# Substitutions in a minibinder against a Psychrobacter adhesin

Our target is an adhesin from Psychrobacter.

Target sequence: MKSKVIAKAGLVGVIMSLSLTAQALPTSQVVFAKGSYCGSYTGDLSKGRVFKVSLGANQELVINTDGHVQSVKDSKGRRLADHGDSDYRYYTHSKGEHRITMVGSGFSSAEFCAY

Starting minibinder: QSELEILLQQYDAVADQKSDNRLAYHAAQKSGASEEEIQRLKQITKALKDEAIEIEEEYLRVEAEENQ

Predicted structure:
């Protein structure tokens, strides 16, 4: 037990073991409403949550939420760019399972629309 | 280290900065920060968005060329 390393802001010297335990975020599957391009979630996002959704290539994913979308990773593990202003908006480039990591300050809602 | 790997690392760094600044922007709105501070954070977030989109376009282009 030797190292205490912080992401280097502090640099001060290393004395405590960082908690290296992996924290698996809870996972939810996005389910699209019948006859709709959208699915929704309402729940506690304070500890973060990963949403899984199967998308095709060349689709538009729009997320409206009072929470925060931290990242969207495509089926090849690539992080997609957020093109949105007041919403979160992504364009897909591969078919398959996409993973959306979200966080919030507590109880949050999200609408995931794939066009 | 390939060109594609370098671009993906640059992209991840910019995307992390954008995510952090967007959170700061939302927090500033909720805490009632000055309009000047809110606009500053919004402009920074928008600049990081534009940079991330440019890098995304570039890595997609490089990936397509490598697969041709």
């Amino acid at each position: 037990m030797k190292s205490k390393v912080i992401a280097k802001a502090g640099l001060v010297g290393v004395i405590m073991s960082l908690s290296l335990t992996a924290q698996a975020l809870p996972t939810s599957q996005v389910v699209f409403a019948k006859g709709s391009y959208c699915g929704s979630y309402t729940g506690d996002l304070s500890k973060g949550r990963v949403f899984k959704v199967s998308l095709g290539a060349n689709q538009e994913l729009v997320i409206n939420t009072d929470g925060h979308v931290q990242s969207v990773k495509d089926s090849k593990g690539r992080r997609l760019a957020d093109h949105g202003d007041s919403d979160y908006r992504y364009y897909t480039h591969s078919k398959g399972e996409h993973r959306i990591t979200m966080v919030g300050s507590g109880f949050s809602s999200a609408e995931f629309c794939a066009y | 280290q390939s060109e594609l790997e370098i671009l993906l690392q640059q992209y991840d760094a910019v995307a992390d900065q954008k995510s952090d600044n967007r959170l700061a922007y939302h927090a500033a709105q909720k805490s009632g920060a000055s309009e000047e501070e809110i606009q500053r954070l919004k402009q920074i977030t928008k600049a990081l968005k534009d940079e991330a989109i440019e890098i995304e376009e570039e890595y997609l282009r490089v990936e397509a060329e490598e697969n041709q």

Every structure and outcome here is a computed prediction, with no binding measured.

## D16Y

We begin on the binder's first helix, where D16 forms a salt bridge with target R79. D16Y is computed to be strongly unfavorable. The mutant cannot be placed reliably on the target, so we can only suspect that a bulky, uncharged ring fits poorly here.

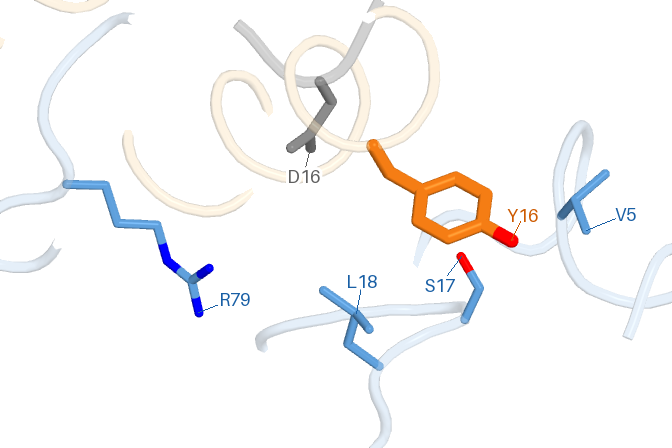
D16Y with target V5, S17, L18 and R79; close-ups show old side chains in gray, new ones in orange and target residues in blue. In every panel, a dashed line is a polar contact in that particular model; the description keeps to bonds found in a majority of the models.

## D12Y

One turn earlier, binder D12 only grazes target R79. Tyrosine here is computed to be strongly unfavorable too. With no dependable pose, contacts cannot tell us why. The starting design remains the parent, our best design so far, which only a favorable mutant replaces.

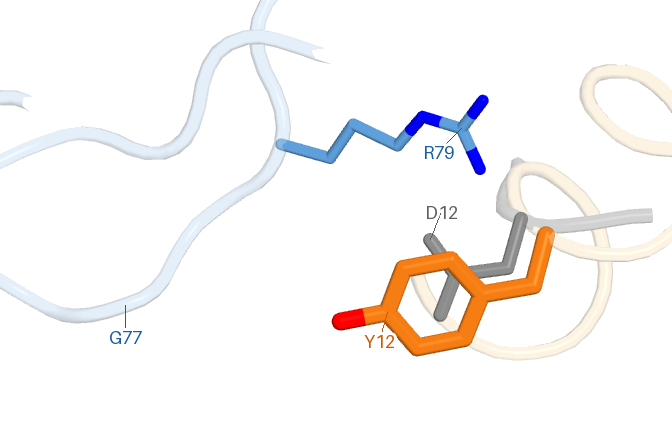
D12Y laid onto the parent's pose, with target G77 and R79.

## A15G/K18H

Now take two substitutions together. Binder A15 rests against target R79, while K18 lies against target D82 and pairs with its charge. A15G/K18H is computed to be strongly favorable and becomes the parent.

The glycine backbone hydrogen-bonds to R79, and the histidine touches D82 without a salt bridge. Binder L8, S19 and E63 gain contacts with target R78, Q70 and K76, respectively. Perhaps smaller side chains let the helix settle closer, but we cannot credit either substitution alone.

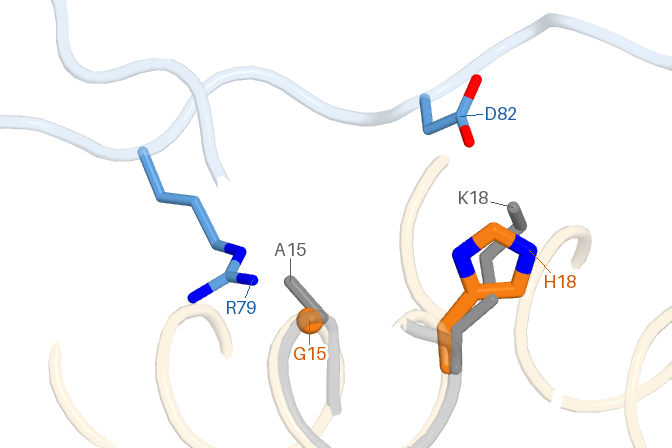
A15G/K18H with target R79 and D82, the old binder laid onto the new pose.

## D20A/L23R

Further along, binder D20 has no stable partner, and L23 leans on target H68. Their joint substitution is computed to be neutral. Alanine stays out of contact, while arginine keeps H68 and reaches target V103, to no apparent benefit.

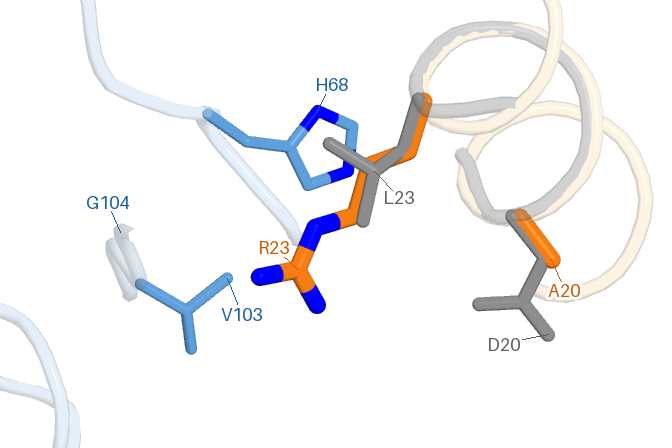
D20A/L23R with target H68, V103 and G104, the old binder laid onto the new pose.

## R22K

Binder R22 forms a salt bridge with target D82, hydrogen-bonds to the loop backbone at D85 and D87, and lies against Y88. Lysine is computed to be favorable, and we carry it forward.

It keeps those partners, except that target G84 replaces D85. Binder H26 picks up the D85 backbone, while binder K49 loses its backbone bonds to target H83 and G84. A compact positive tip may suit this acidic loop better.

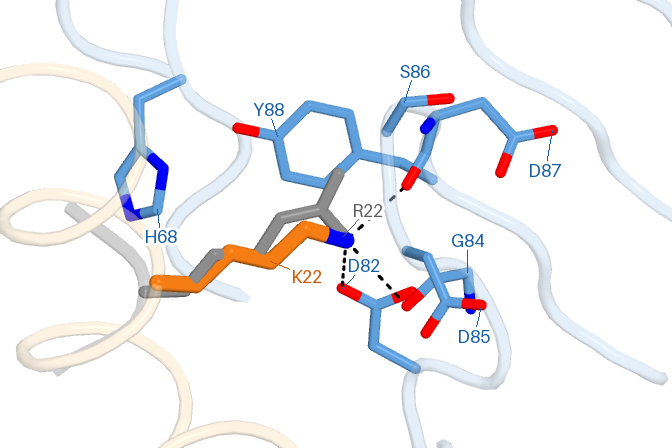
R22K among target D82, G84, D85, D87 and Y88.

## I53Q

On the second helix, binder I53 sits against target H83. With glutamine, the computed outcome is essentially unchanged. The new side chain merely brushes target A81 through H83, and other contacts rearrange, suggesting that isoleucine's packing is replaceable.

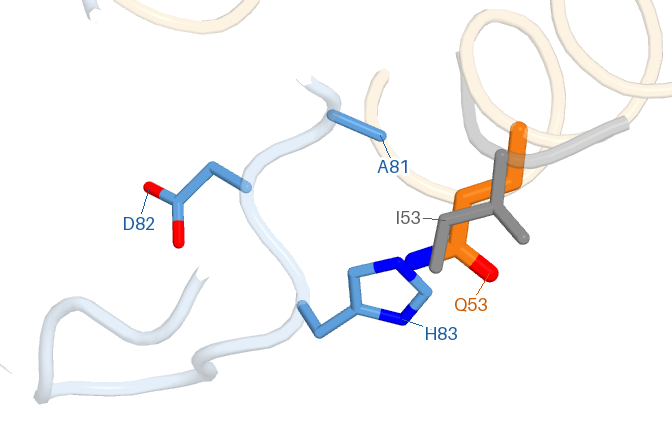
I53Q beside target A81, D82 and H83.

## D16E

What if we lengthen binder D16, the acid paired with target R79? D16E is computed to be neutral. Glutamate adds a hydrogen bond to target Q70 and preserves the salt bridge, so either acid seems to serve.

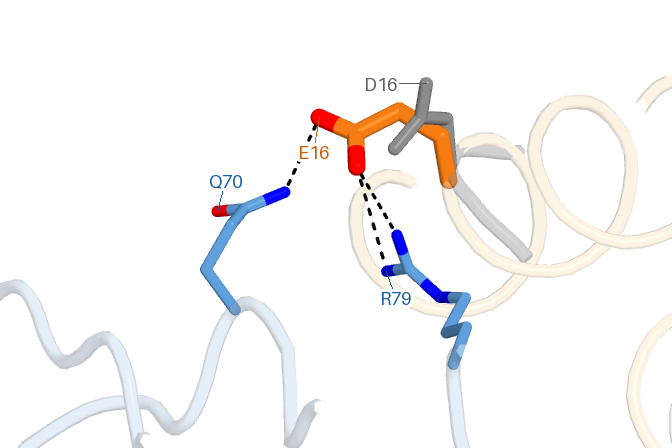
D16E with target Q70 and R79.

## Y11M/G15W

Binder Y11 lies against target R79 and A81 and hydrogen-bonds to their backbone, while G15 bonds to R79 through its own. For Y11M/G15W, the computed effect is neutral. The binder shifts, methionine makes no lasting contact, and tryptophan covers target R79, A81 and D82. One ring may be compensating for the loss of another.

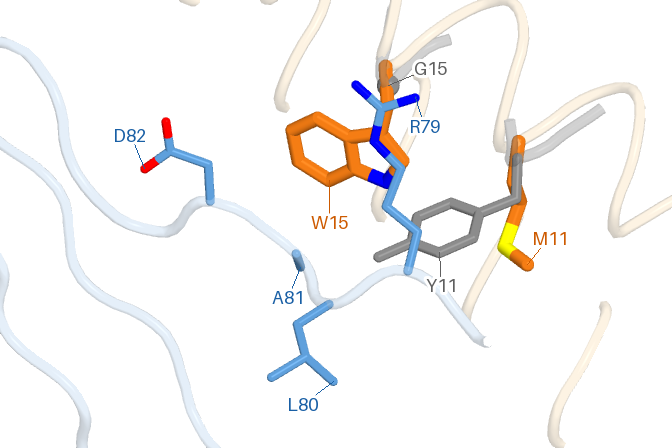
Y11M/G15W along target R79 through D82.

## H18Y

Binder H18 rests on target D82, and here it becomes tyrosine. This is computed to be neither favorable nor unfavorable. Tyrosine keeps the contact and adds a hydrogen bond to D82, possibly offset by rearrangements at binder K22 and K49.

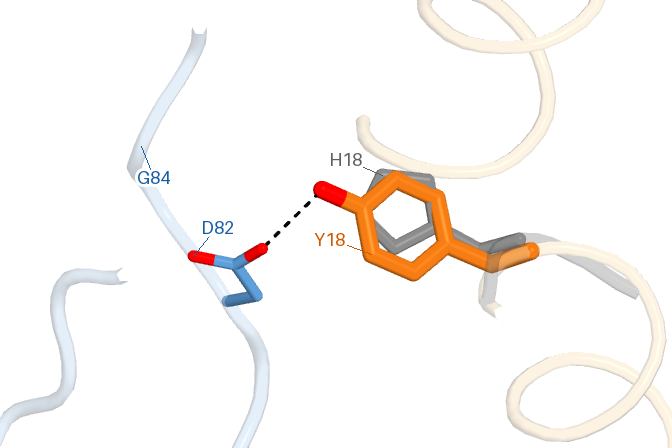
H18Y beside target D82 and G84.

## L8Q

Early in the first helix, binder L8 touches target R78. Glutamine is computed to make little difference. It trades that packing for a hydrogen bond to the backbone of target G77, while binder Y59 settles against R78, perhaps filling in.

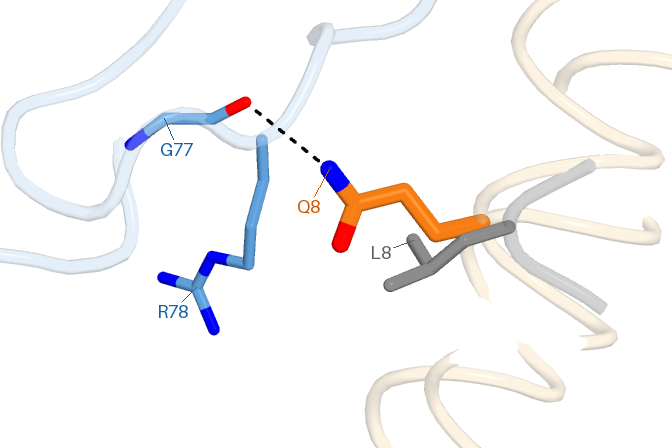
L8Q with target G77 and R78.

## E56Y

Binder E56, on the second helix, touches target A81 and hydrogen-bonds to its backbone. The tyrosine mutant is computed to be level with the parent. Its ring spreads over target R78, A81 and H93, so broader packing may balance the lost bond.

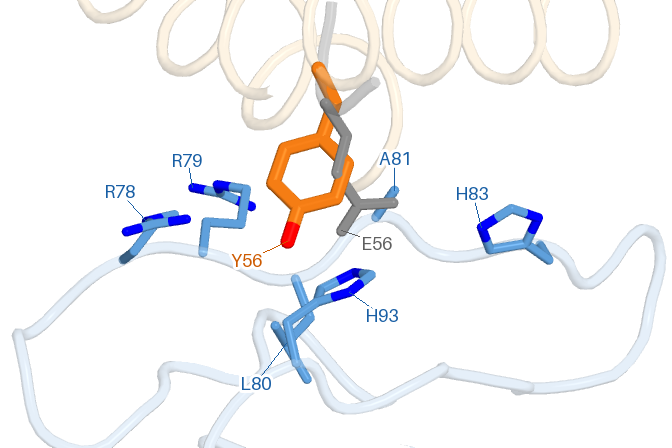
E56Y among target R78, A81, H83 and H93.

## D16G/L23Y

This mutant changes binder D16, paired with target R79, and L23, resting on target H68. Together, the substitutions are computed to be neutral. Glycine hardly reaches R79, and tyrosine contacts target H68 and V103. Either the salt bridge is dispensable in this parent, or the ring makes up for it.

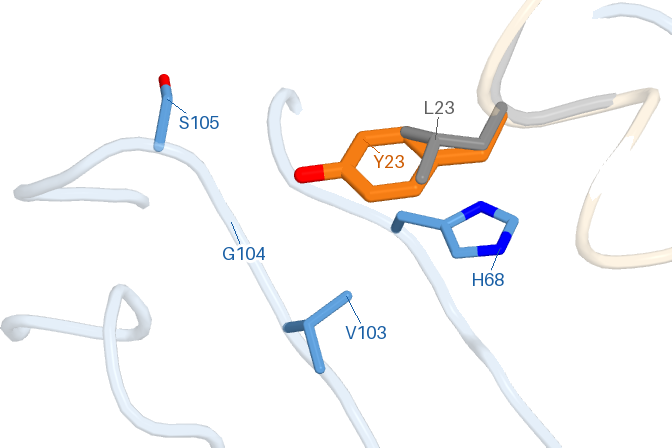
L23Y with target H68, V103, G104 and S105.

## L23R

Here arginine alone replaces binder L23, the neighbor of target H68. The computed result matches the parent. Arginine again touches H68 and V103 on the target, and its long hydrocarbon stem probably stands in for leucine.

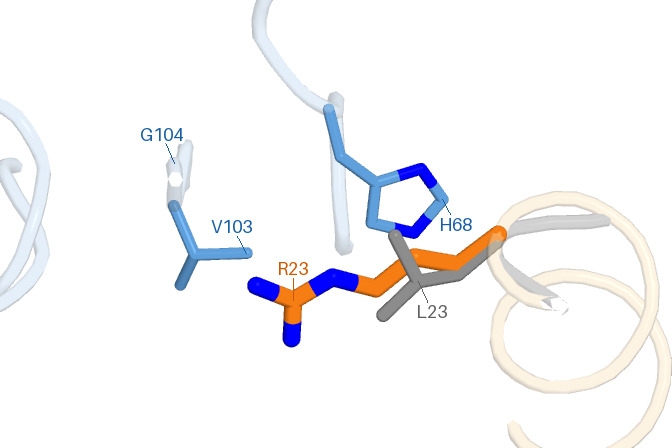
L23R with target H68, V103 and G104.

## Y11L

We return to binder Y11, with its packing and backbone hydrogen bonds at target R79 and A81. Y11L is computed to be favorable, giving us a new parent.

Yet leucine only skims those residues, and binder E63 loses its salt bridge to target K76. The contacts do not explain the gain. Leucine's preference for helices might contribute, but that is conjecture.

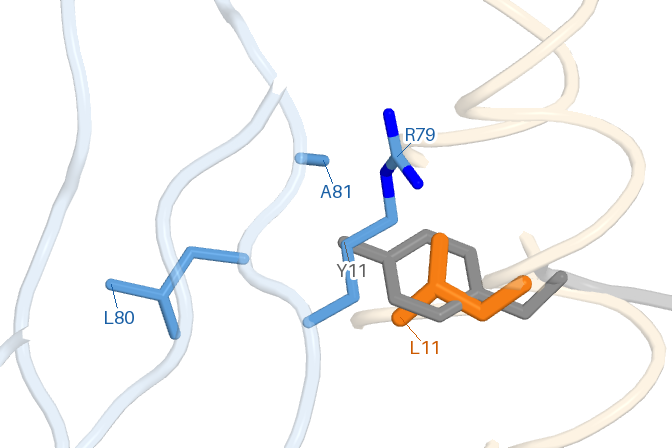
Y11L beside target R79, L80 and A81.

## H26F/R40E

Binder H26 lightly brushes target D85, S86 and Y88, while R40, on the second helix, has no consistent target partner. H26F/R40E is computed to be neutral. Phenylalanine settles against S86 and Y88 and glutamate stays uninvolved, so extra packing here seems to offer little.

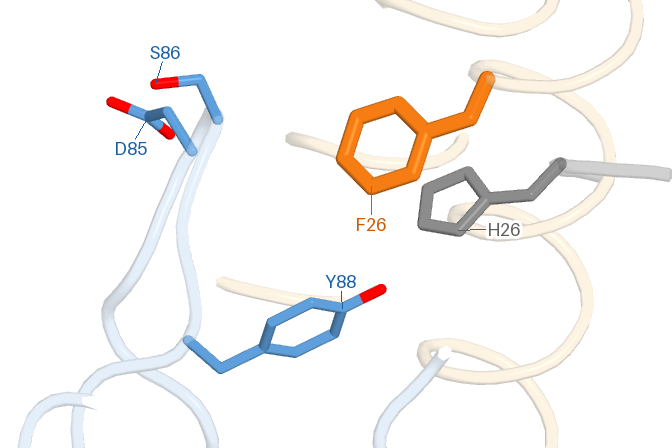
H26F near target D85, S86 and Y88.

## L8Y

Next, tyrosine replaces binder L8 against target R78. The computed effect is negligible. The ring keeps R78 and hydrogen-bonds to the backbone of target G77, suggesting a position that accepts varied chemistry.

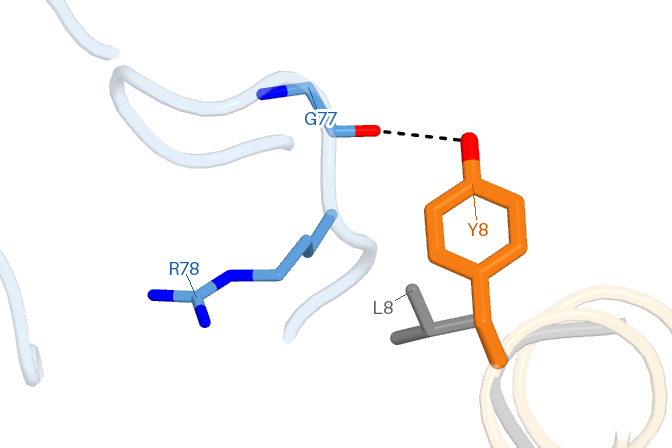
L8Y with target G77 and R78.

## K22M

Binder K22 pairs with target D82, bonds to the backbone at G84 and D87, and touches Y88. Substituting methionine is computed to be unfavorable, so lysine stays. Methionine fits against target H68 and Y88 but makes none of those polar contacts. Since the two side chains have similar shapes, the missing charged tip is the likely cause.

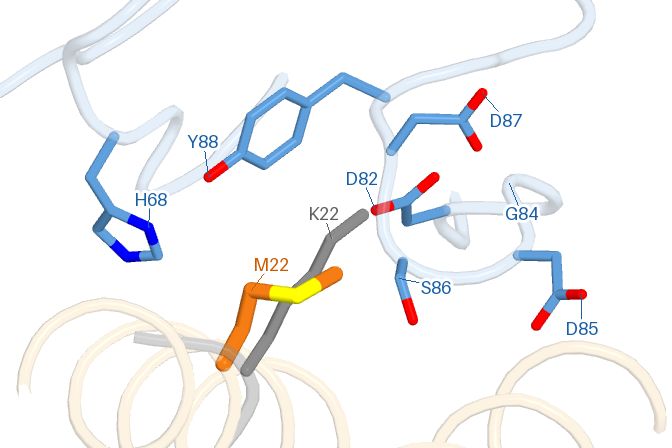
K22M among target H68, D82, G84, D87 and Y88.

## A27E

Binder A27, on the first helix, makes no persistent contact with the target. A27E is computed to be neutral. Glutamate finds no partner either, presumably because it lies too far away.

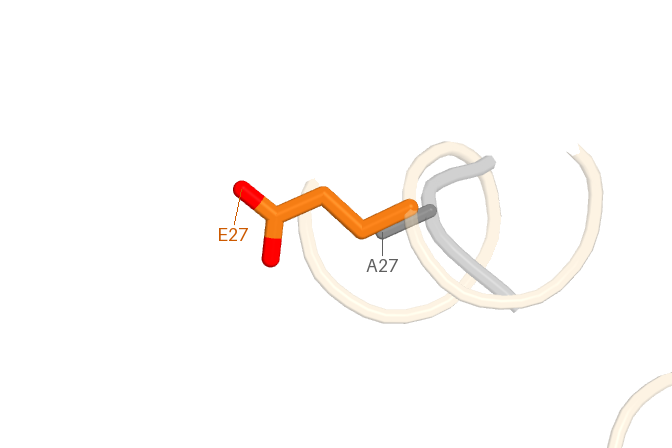
A27E, with no target residue near enough to draw.

## What this target wants from a binder

Our best design carries Y11L/A15G/K18H/R22K, a combination computed to be strongly favorable relative to the start.

Final sequence: QSELEILLQQLDAVGDQHSDNKLAYHAAQKSGASEEEIQRLKQITKALKDEAIEIEEEYLRVEAEENQ

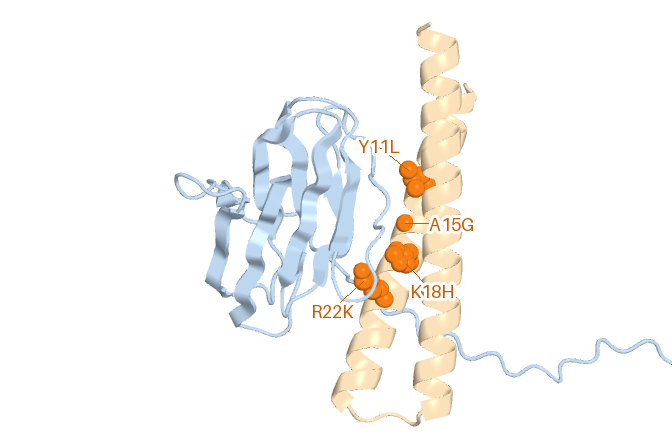
The final complex, with the target pale blue, the binder pale orange and substituted side chains as orange spheres.

The predictions favor a positive side chain at binder position 22, preferably lysine, to engage target D82 and the nearby loop backbone. They also favor glycine at 15 together with histidine at 18, and leucine over tyrosine at 11.

Around these, the modelled charges are complementary: binder D12 and D16 meet target R79, binder E63 meets target R78, and binder K49 meets target D85. Binder S19 and E56 supply hydrogen bonds. Packing comes from binder L8 and Y59 on target R78, and from binder L23, I53 and L60 on target H68, H83 and H93, respectively. Several of these positions are never varied, so their preferences remain open, while 8, 23, 53 and 56 tolerate the alternatives we see.

The predictions argue against tyrosine at binder 12 or 16, at least in the starting design, and against trading the charge at 22 for methionine. Beyond that, an added contact often brings no predicted gain.